Side-chain replacements in a minibinder against a Mesorhizobium primase/polymerase

The target was the bifunctional DNA primase/polymerase from an unclassified Mesorhizobium, possibly a single domain of it.

Target sequence: MMNMLDGALLLATEHKFRVLPVKPPAWGGPSIGKVPLIKDWVRLATTNADQIEKWWSQWPDANIGIATGKESGIFVLDVDVATGGLESAQQLFRQSAWPKVPIVRTGSGGLHFYFGYDGSFPLRNSASELAPGLDVRCEGGYVVAPPSLHASGTRYEWTN

Starting binder: MDESSRDAYLNMIKEILKEYGYDVDPKKLSNEELKEIVKIIKKENPEKSKNDVGFKFLKLLFL

Modelled complex:
Amino acid sequence: MMNMLDGALLLATEHKFRVLPVKPPAWGGPSIGKVPLIKDWVRLATTNADQIEKWWSQWPDANIGIATGKESGIFVLDVDVATGGLESAQQLFRQSAWPKVPIVRTGSGGLHFYFGYDGSFPLRNSASELAPGLDVRCEGGYVVAPPSLHASGTRYEWTN
Amino acid sequence: MDESSRDAYLNMIKEILKEYGYDVDPKKLSNEELKEIVKIIKKENPEKSKNDVGFKFLKLLFL
Repeated sequence: MMNMLDGALLLATEHKFRVLPVKPPAWGGPSIGKVPLIKDWVRLATTNADQIEKWWSQWPDANIGIATGKESGIFVLDVDVATGGLESAQQLFRQSAWPKVPIVRTGSGGLHFYFGYDGSFPLRNSASELAPGLDVRCEGGYVVAPPSLHASGTRYEWTN
Repeated sequence: MDESSRDAYLNMIKEILKEYGYDVDPKKLSNEELKEIVKIIKKENPEKSKNDVGFKFLKLLFL
């Protein structure tokens, strides 16, 4: 089974995503599994393997965040199934099949669709602006990435 | 990300624009040209565009 350090290194070195450590659910407290462990994370998220090894040496069970936006080369369509996000996403995709992009099943049973993004259009992180259960994560945002652990005990996983 | 992942959202934009009568390739338009098209769509389709998730996506990108 891939541990958190190996997952973070894969994302940073193979996919060139800027990663950051995120509070694991076992620590409890507010916003379980959704709070960055470092300050200034928008700037400090990195692809640098030495820094990643230092973070996960200090926090071996930290969840993995990916800073979205042009420096990671992605935006993420964040689909919350429990609040109607699948219906909203289908309205966006029209009558097309789902986009042929990497898809993560989240720990809560939702979906993340990873789109390539080069910054040619300005695209900000959109909270609750697009549609019920459907948000865009881009500049200034992040997503939790596999093999991170959700508070329910379910892992984030690539579906494809 | 590979080229197909970038093309996926551009294809989504193309399909939305086509539904509003613009059969254009967004890869061949400038951001300013796309912004003007989105403004015209909003002006000419105030009720449809207001409630359309596809148009909200265009608005997020260009307005």

All structures and binding outcomes here were computational estimates, and none was measured.

The first candidate changed binder I to F at position 13 and L to A at position 60, and was predicted to bind far worse than the start. L60, in helix 4, had rested against target L123, S126 and V136, whereas alanine only grazed target P122 and L123. F13 found no stable partner. Losing leucine's nonpolar bulk was a plausible cause, though either replacement could have contributed.

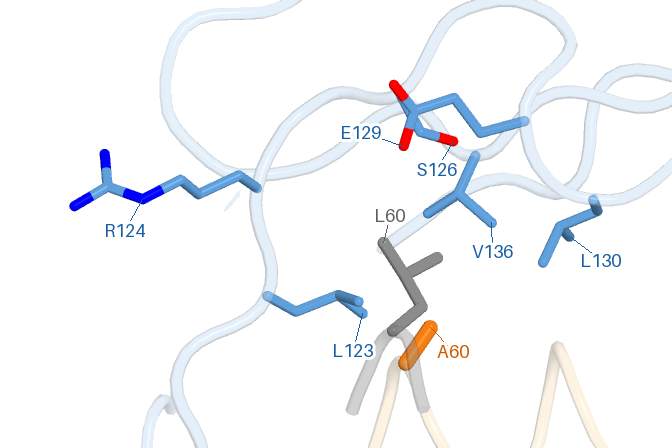
L to A at position 60, with the old side chain gray, the new one orange, and target residues including L123, S126 and V136 blue. In every panel, a dashed line is a polar contact in that particular model; the text goes by what most predictions agree on, which may be fewer bonds.

With I to T at position 16 and F to Y at position 57, predicted affinity was much lower. Binder F57 had contacted target L92, and binder I16 had lightly touched target L92 and R94. The candidate could not be placed reliably. Both replacements added hydroxyls, which may have been costly to bury beside a leucine.

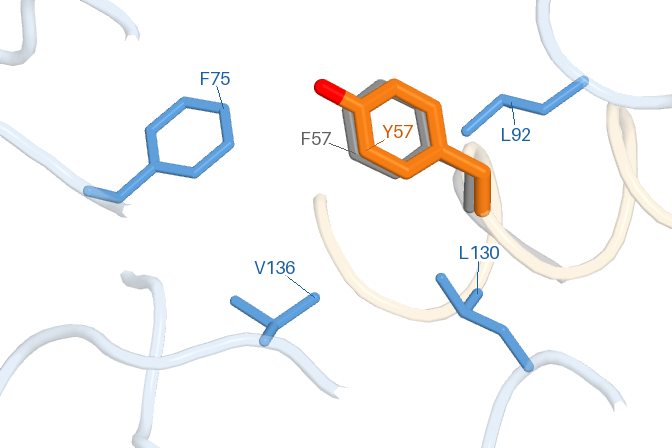
F to Y at position 57, beside target F75, L92, L130 and V136.

Replacing M with F at position 12 and D with Y at position 52 sharply reduced predicted binding. Binder M12, in helix 1, had nestled among target L92, F93 and F115, while the binder's loop residue D52 had formed a salt bridge with target R94. No dependable complex emerged. The charge pair was necessarily lost, and a rigid ring may have fitted less well than flexible methionine.

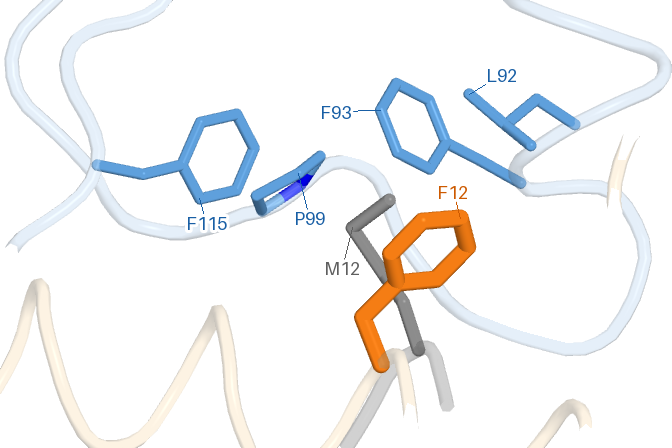
M to F at position 12, among target L92, F93, P99 and F115.

A candidate with L to M at position 10 and D to V at position 52 was predicted to bind worse. Methionine kept leucine's contact with target F121, but valine gave up the salt bridge to target R94 and gained nothing steady. The missing charge seemed the likelier explanation, although it was not tested alone.

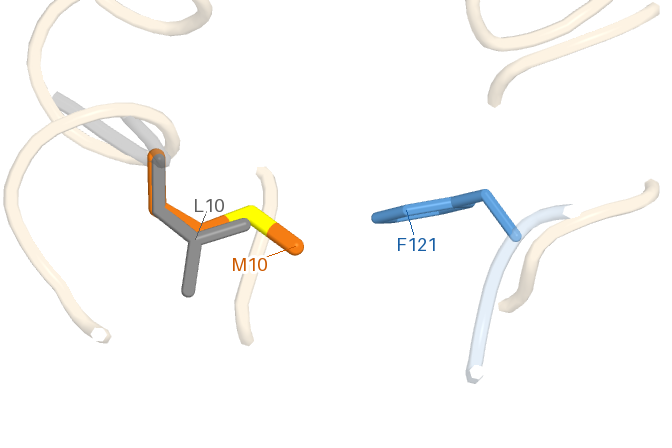
L to M at position 10, next to target F121.

Next came F to I at position 57 and L to I at position 60, and predicted affinity was far lower. The original residues had covered target L92, L123, S126 and V136, and the new binding geometry was uncertain. Since isoleucine is also hydrophobic, shape or its weaker preference for helices probably mattered.

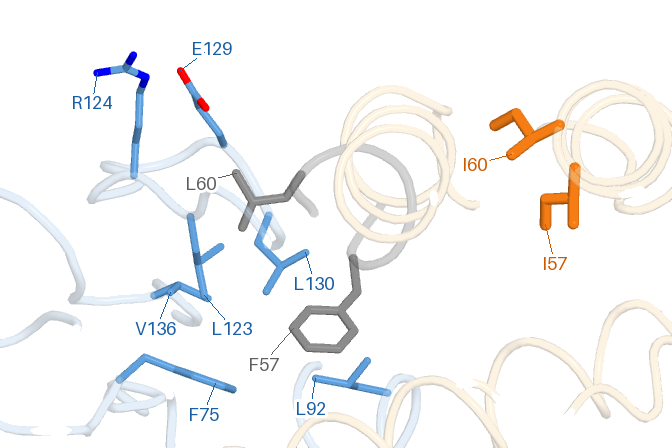
F to I at position 57 and L to I at position 60, overlaid on the earlier pose near target F75, L92, L123 and V136.

Predicted binding was greatly reduced by A to M at position 8 together with G to V at position 54. Binder A8 had sat against target F115, and binder G54 had skimmed target L92 and R94. Larger residues may have crowded these spots, but there was no trustworthy model to confirm it.

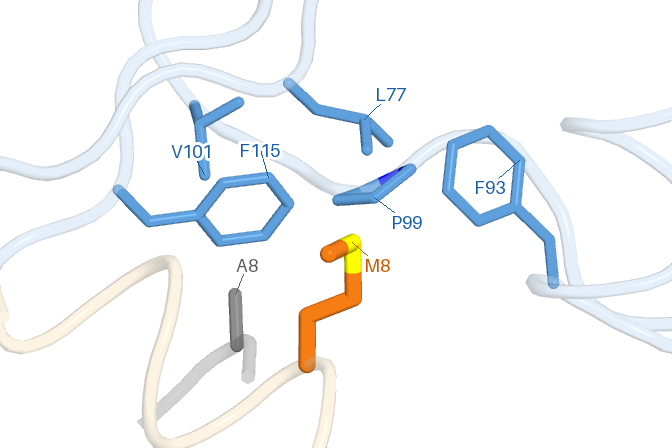
A to M at position 8, overlaid on the earlier pose near target F93, P99, V101 and F115.

Changing F to D at position 57 and L to Q at position 61 gave much lower predicted affinity. The old side chains had met target L92 and L123, respectively, and the candidate had no clear placement. Burying a charged aspartate against leucine would be expected to be unfavorable.

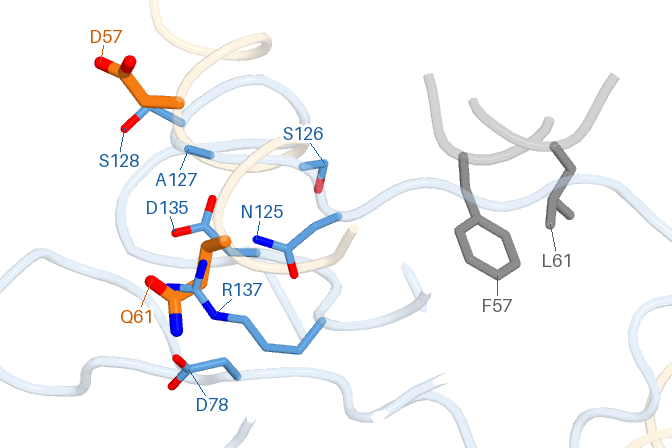
F to D at position 57 and L to Q at position 61, overlaid on the earlier pose, with target N125, S126, D135 and R137.

The pairing of M to N at position 12 with L to N at position 61 was predicted to bind far worse. Short, polar amides replaced the side chains that had touched target L92, F93, F115 and L123. No convincing arrangement was found, perhaps because asparagine could not fill methionine's greasy site.

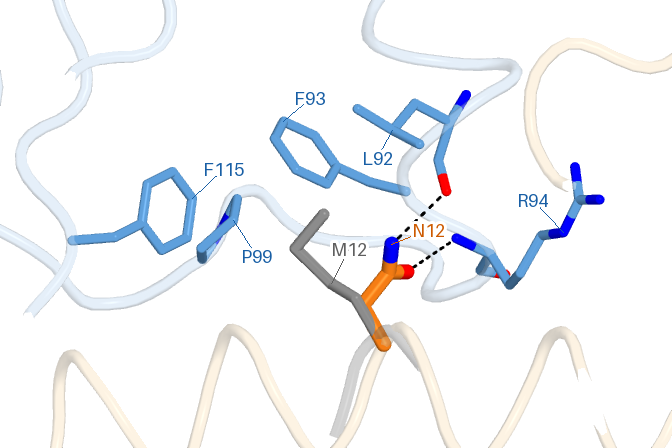
M to N at position 12, near target L92, F93 and F115.

After Y to W at position 20 and F to T at position 57, predicted binding was strongly reduced. Binder Y20 had only brushed target R94, while binder F57 had leaned on target L92. The new contacts could not be established, but threonine offered much less nonpolar surface than the ring. The start remained the running best.

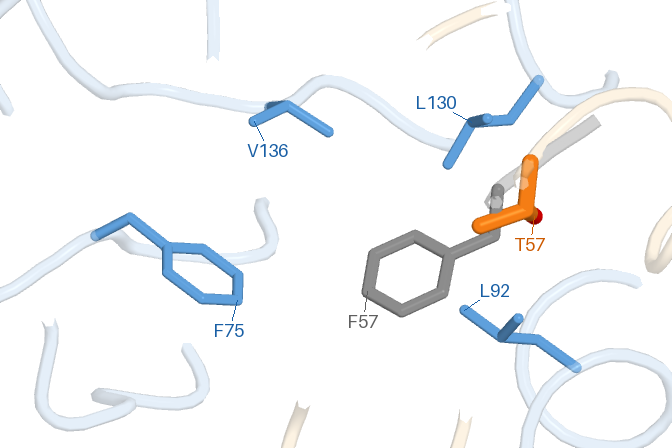
F to T at position 57, facing target F75, L92, L130 and V136.

With L to A at both positions 34 and 61, the binder was predicted to bind better and became the running best. Position 34, in helix 2, lost its contact with target F121, and A61 only grazed target F121 through L123. Meanwhile binder Y9 gained target Y117 and L123, and binder P26 reached target F121. The smaller residues may have let the binder settle differently, since the local losses alone did not explain the gain.

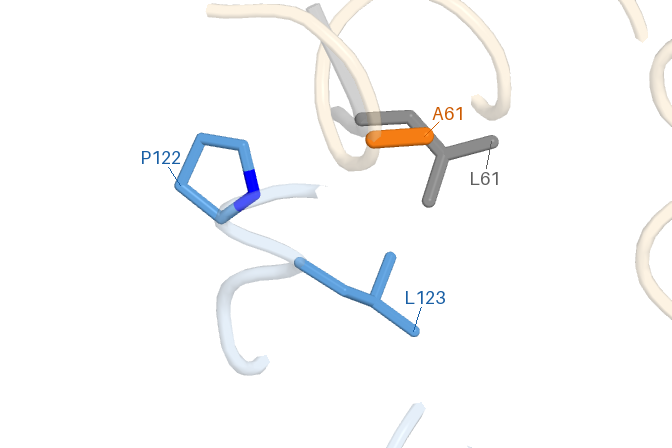
L to A at position 61, beside target P122 and L123.

On that background, A to S at position 8 and E to N at position 15 improved predicted binding, and both were carried forward. Position 8 shifted from target F115 to G116, and position 15 lost a faint contact with target Q95. Binder D7 gained backbone hydrogen bonds with target K100 and G116, while binder M1 lost some packing. The new bonds may have helped, but neither replacement could be credited separately.

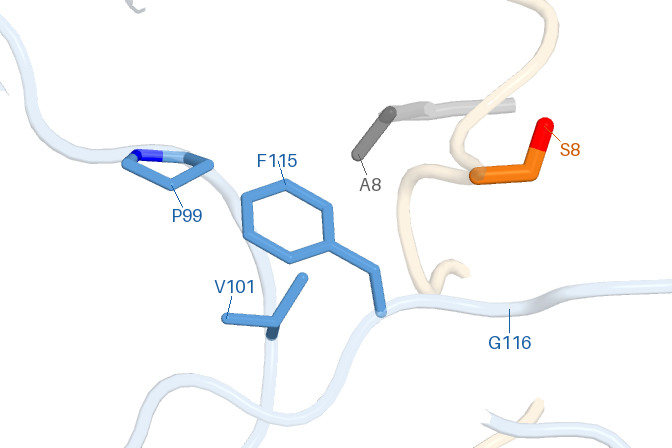
A to S at position 8, near target P99, V101, F115 and G116.

Y to H at position 9, combined with N to D at position 31, left predicted affinity far lower than that of the running best. Binder Y9 had lain among target F75, Y117, F121 and L123 and hydrogen bonded to target G116, D118, S120 and F121. Binder N31 had made only glancing contact. The complex could not be modelled with confidence; smaller, more polar histidine may have suited that largely aromatic site poorly.

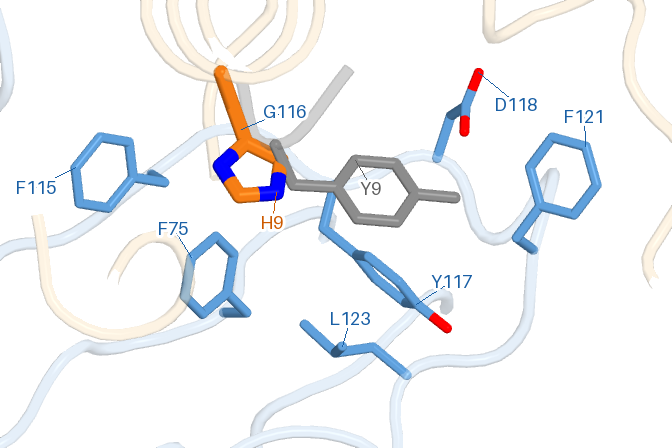
Y to H at position 9, overlaid on the earlier pose among target F75, Y117, F121 and L123.

For M to V at position 1 and V to Y at position 53, predicted binding was essentially unchanged, and neither was kept. Position 1 let go of target H15, P102 and W158. Tyrosine retained valine's contacts with target Q91, L92 and A131, and traded target L130 for S88 and P132. Position 53 apparently had room for a ring, though opposing effects could have cancelled.

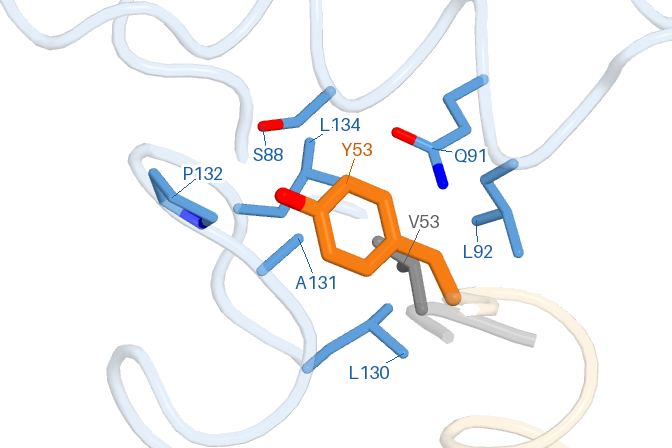
V to Y at position 53, beside target S88, Q91, L92, A131 and P132.

The candidate carrying E to G at position 3 and L to V at position 10 was predicted to bind worse. Binder E3 had touched target H15, and binder L10 had skirted target D118, S120 and F121. Neither new residue held a contact. Glycine and valine also favor helices less, so helix 1 may have been destabilized.

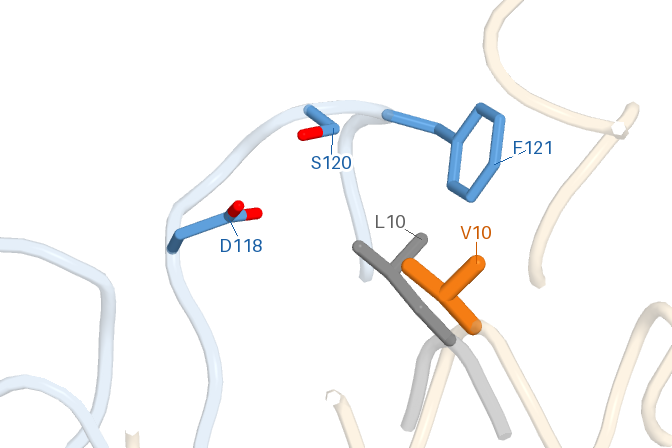
L to V at position 10, near target D118, S120 and F121.

Returning S to A at position 8 while changing Y to F at position 9 gave higher predicted affinity and a new running best. A8 regained target F115. F9 lacked tyrosine's hydrogen bonds but kept its packing partners and added target F115. Binder S5 took over from D7 in bonding to the backbone of target G116, and binder R6 formed a salt bridge with target D118. The ring therefore seemed more important than its hydroxyl, although the two replacements were not separated.

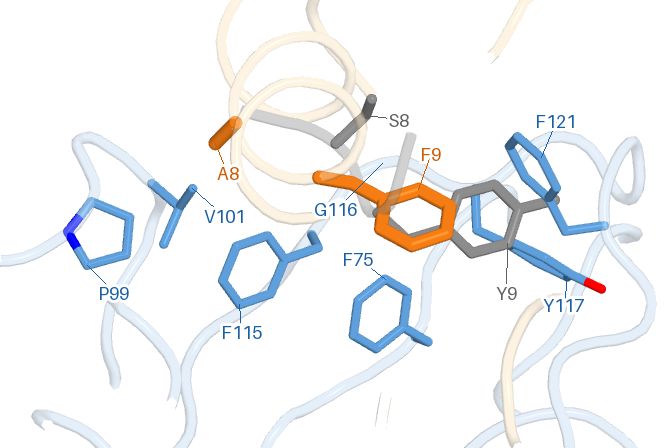
Y to F at position 9 and S to A at position 8, with target F75, F115, Y117 and F121.

When S to E at position 4 accompanied F to L at position 57, predicted binding was reduced. In the running best, F57 reached target F75, L92 and V136; leucine reached only L92, and binder V53 lost target L130. Position 4 gave up just a marginal contact with target K100. Leucine probably underfilled the ring's site.

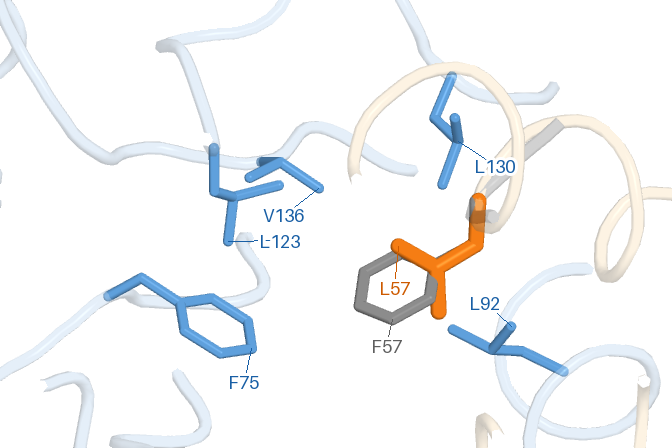
F to L at position 57, among target F75, L92, L130 and V136.

Putting L in place of F at both positions 9 and 57 made predicted affinity much lower. L57 again touched only target L92, L9 fell short of target L123, and the salt bridge from binder R6 to target D118 disappeared. The steeper drop than in the previous candidate suggested that position 9 also benefited from an aromatic ring.

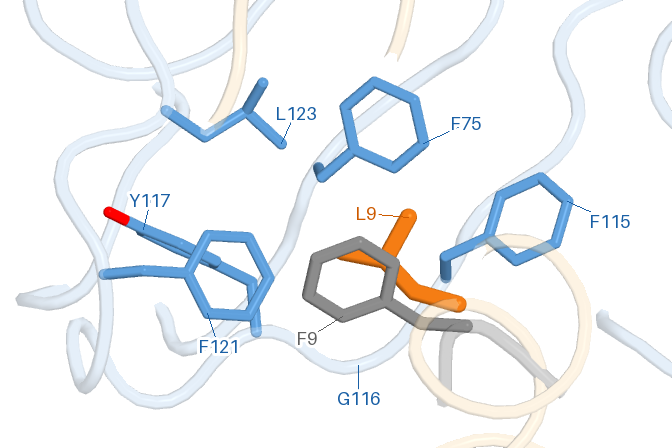
F to L at position 9, among target F75, F115, Y117, F121 and L123.

With S to E at position 4 and N to A at position 31, predicted binding was about the same, and the running best stayed. E4 lay against target K100, while position 31 lost a slight contact with target S120. Because E4 was tolerated here, leucine at position 57 was the likelier cause of the loss when those two were paired.

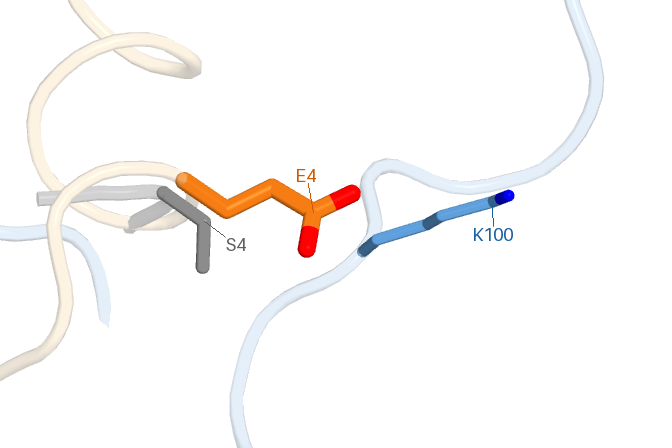
S to E at position 4, beside target K100.

The best design overall carried Y to F at position 9, E to N at position 15, and L to A at positions 34 and 61. It was predicted to bind far better than the start, with a confidently modelled interface.

Final binder: MDESSRDAFLNMIKNILKEYGYDVDPKKLSNEEAKEIVKIIKKENPEKSKNDVGFKFLKLAFL

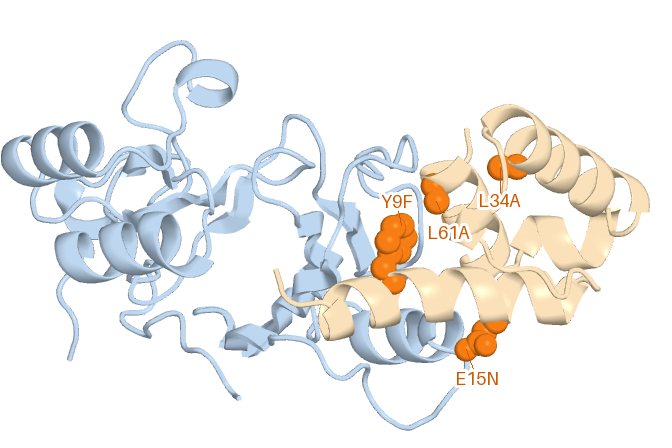
The final complex, with the target pale blue, the binder pale orange, and side chains that differ from the start as orange spheres.

Overall, the predictions favored a hydrophobic face built from binder helices 1 and 4. They favored phenylalanine at position 9, against target F75, F115, Y117, F121 and L123, and at position 57, against target F75, L92 and V136. Around these sat a small residue at position 8, flexible methionine at position 12 against target L92, F93 and F115, and leucine at position 60 against target L130 and V136. Position 53 accepted valine or tyrosine. Complementary charges completed the interface, with binder R6 meeting target D118 and binder E19 and D52 meeting target R94, while alanine sufficed at positions 34 and 61.

Since replacements came in pairs, the advice for any single position remained an inference. The predictions argued against shrinking the rings at positions 9 and 57, adding polarity at positions 12 and 57, enlarging positions 8 and 54 together, shortening or reshaping L60, and removing the negative charge at position 52.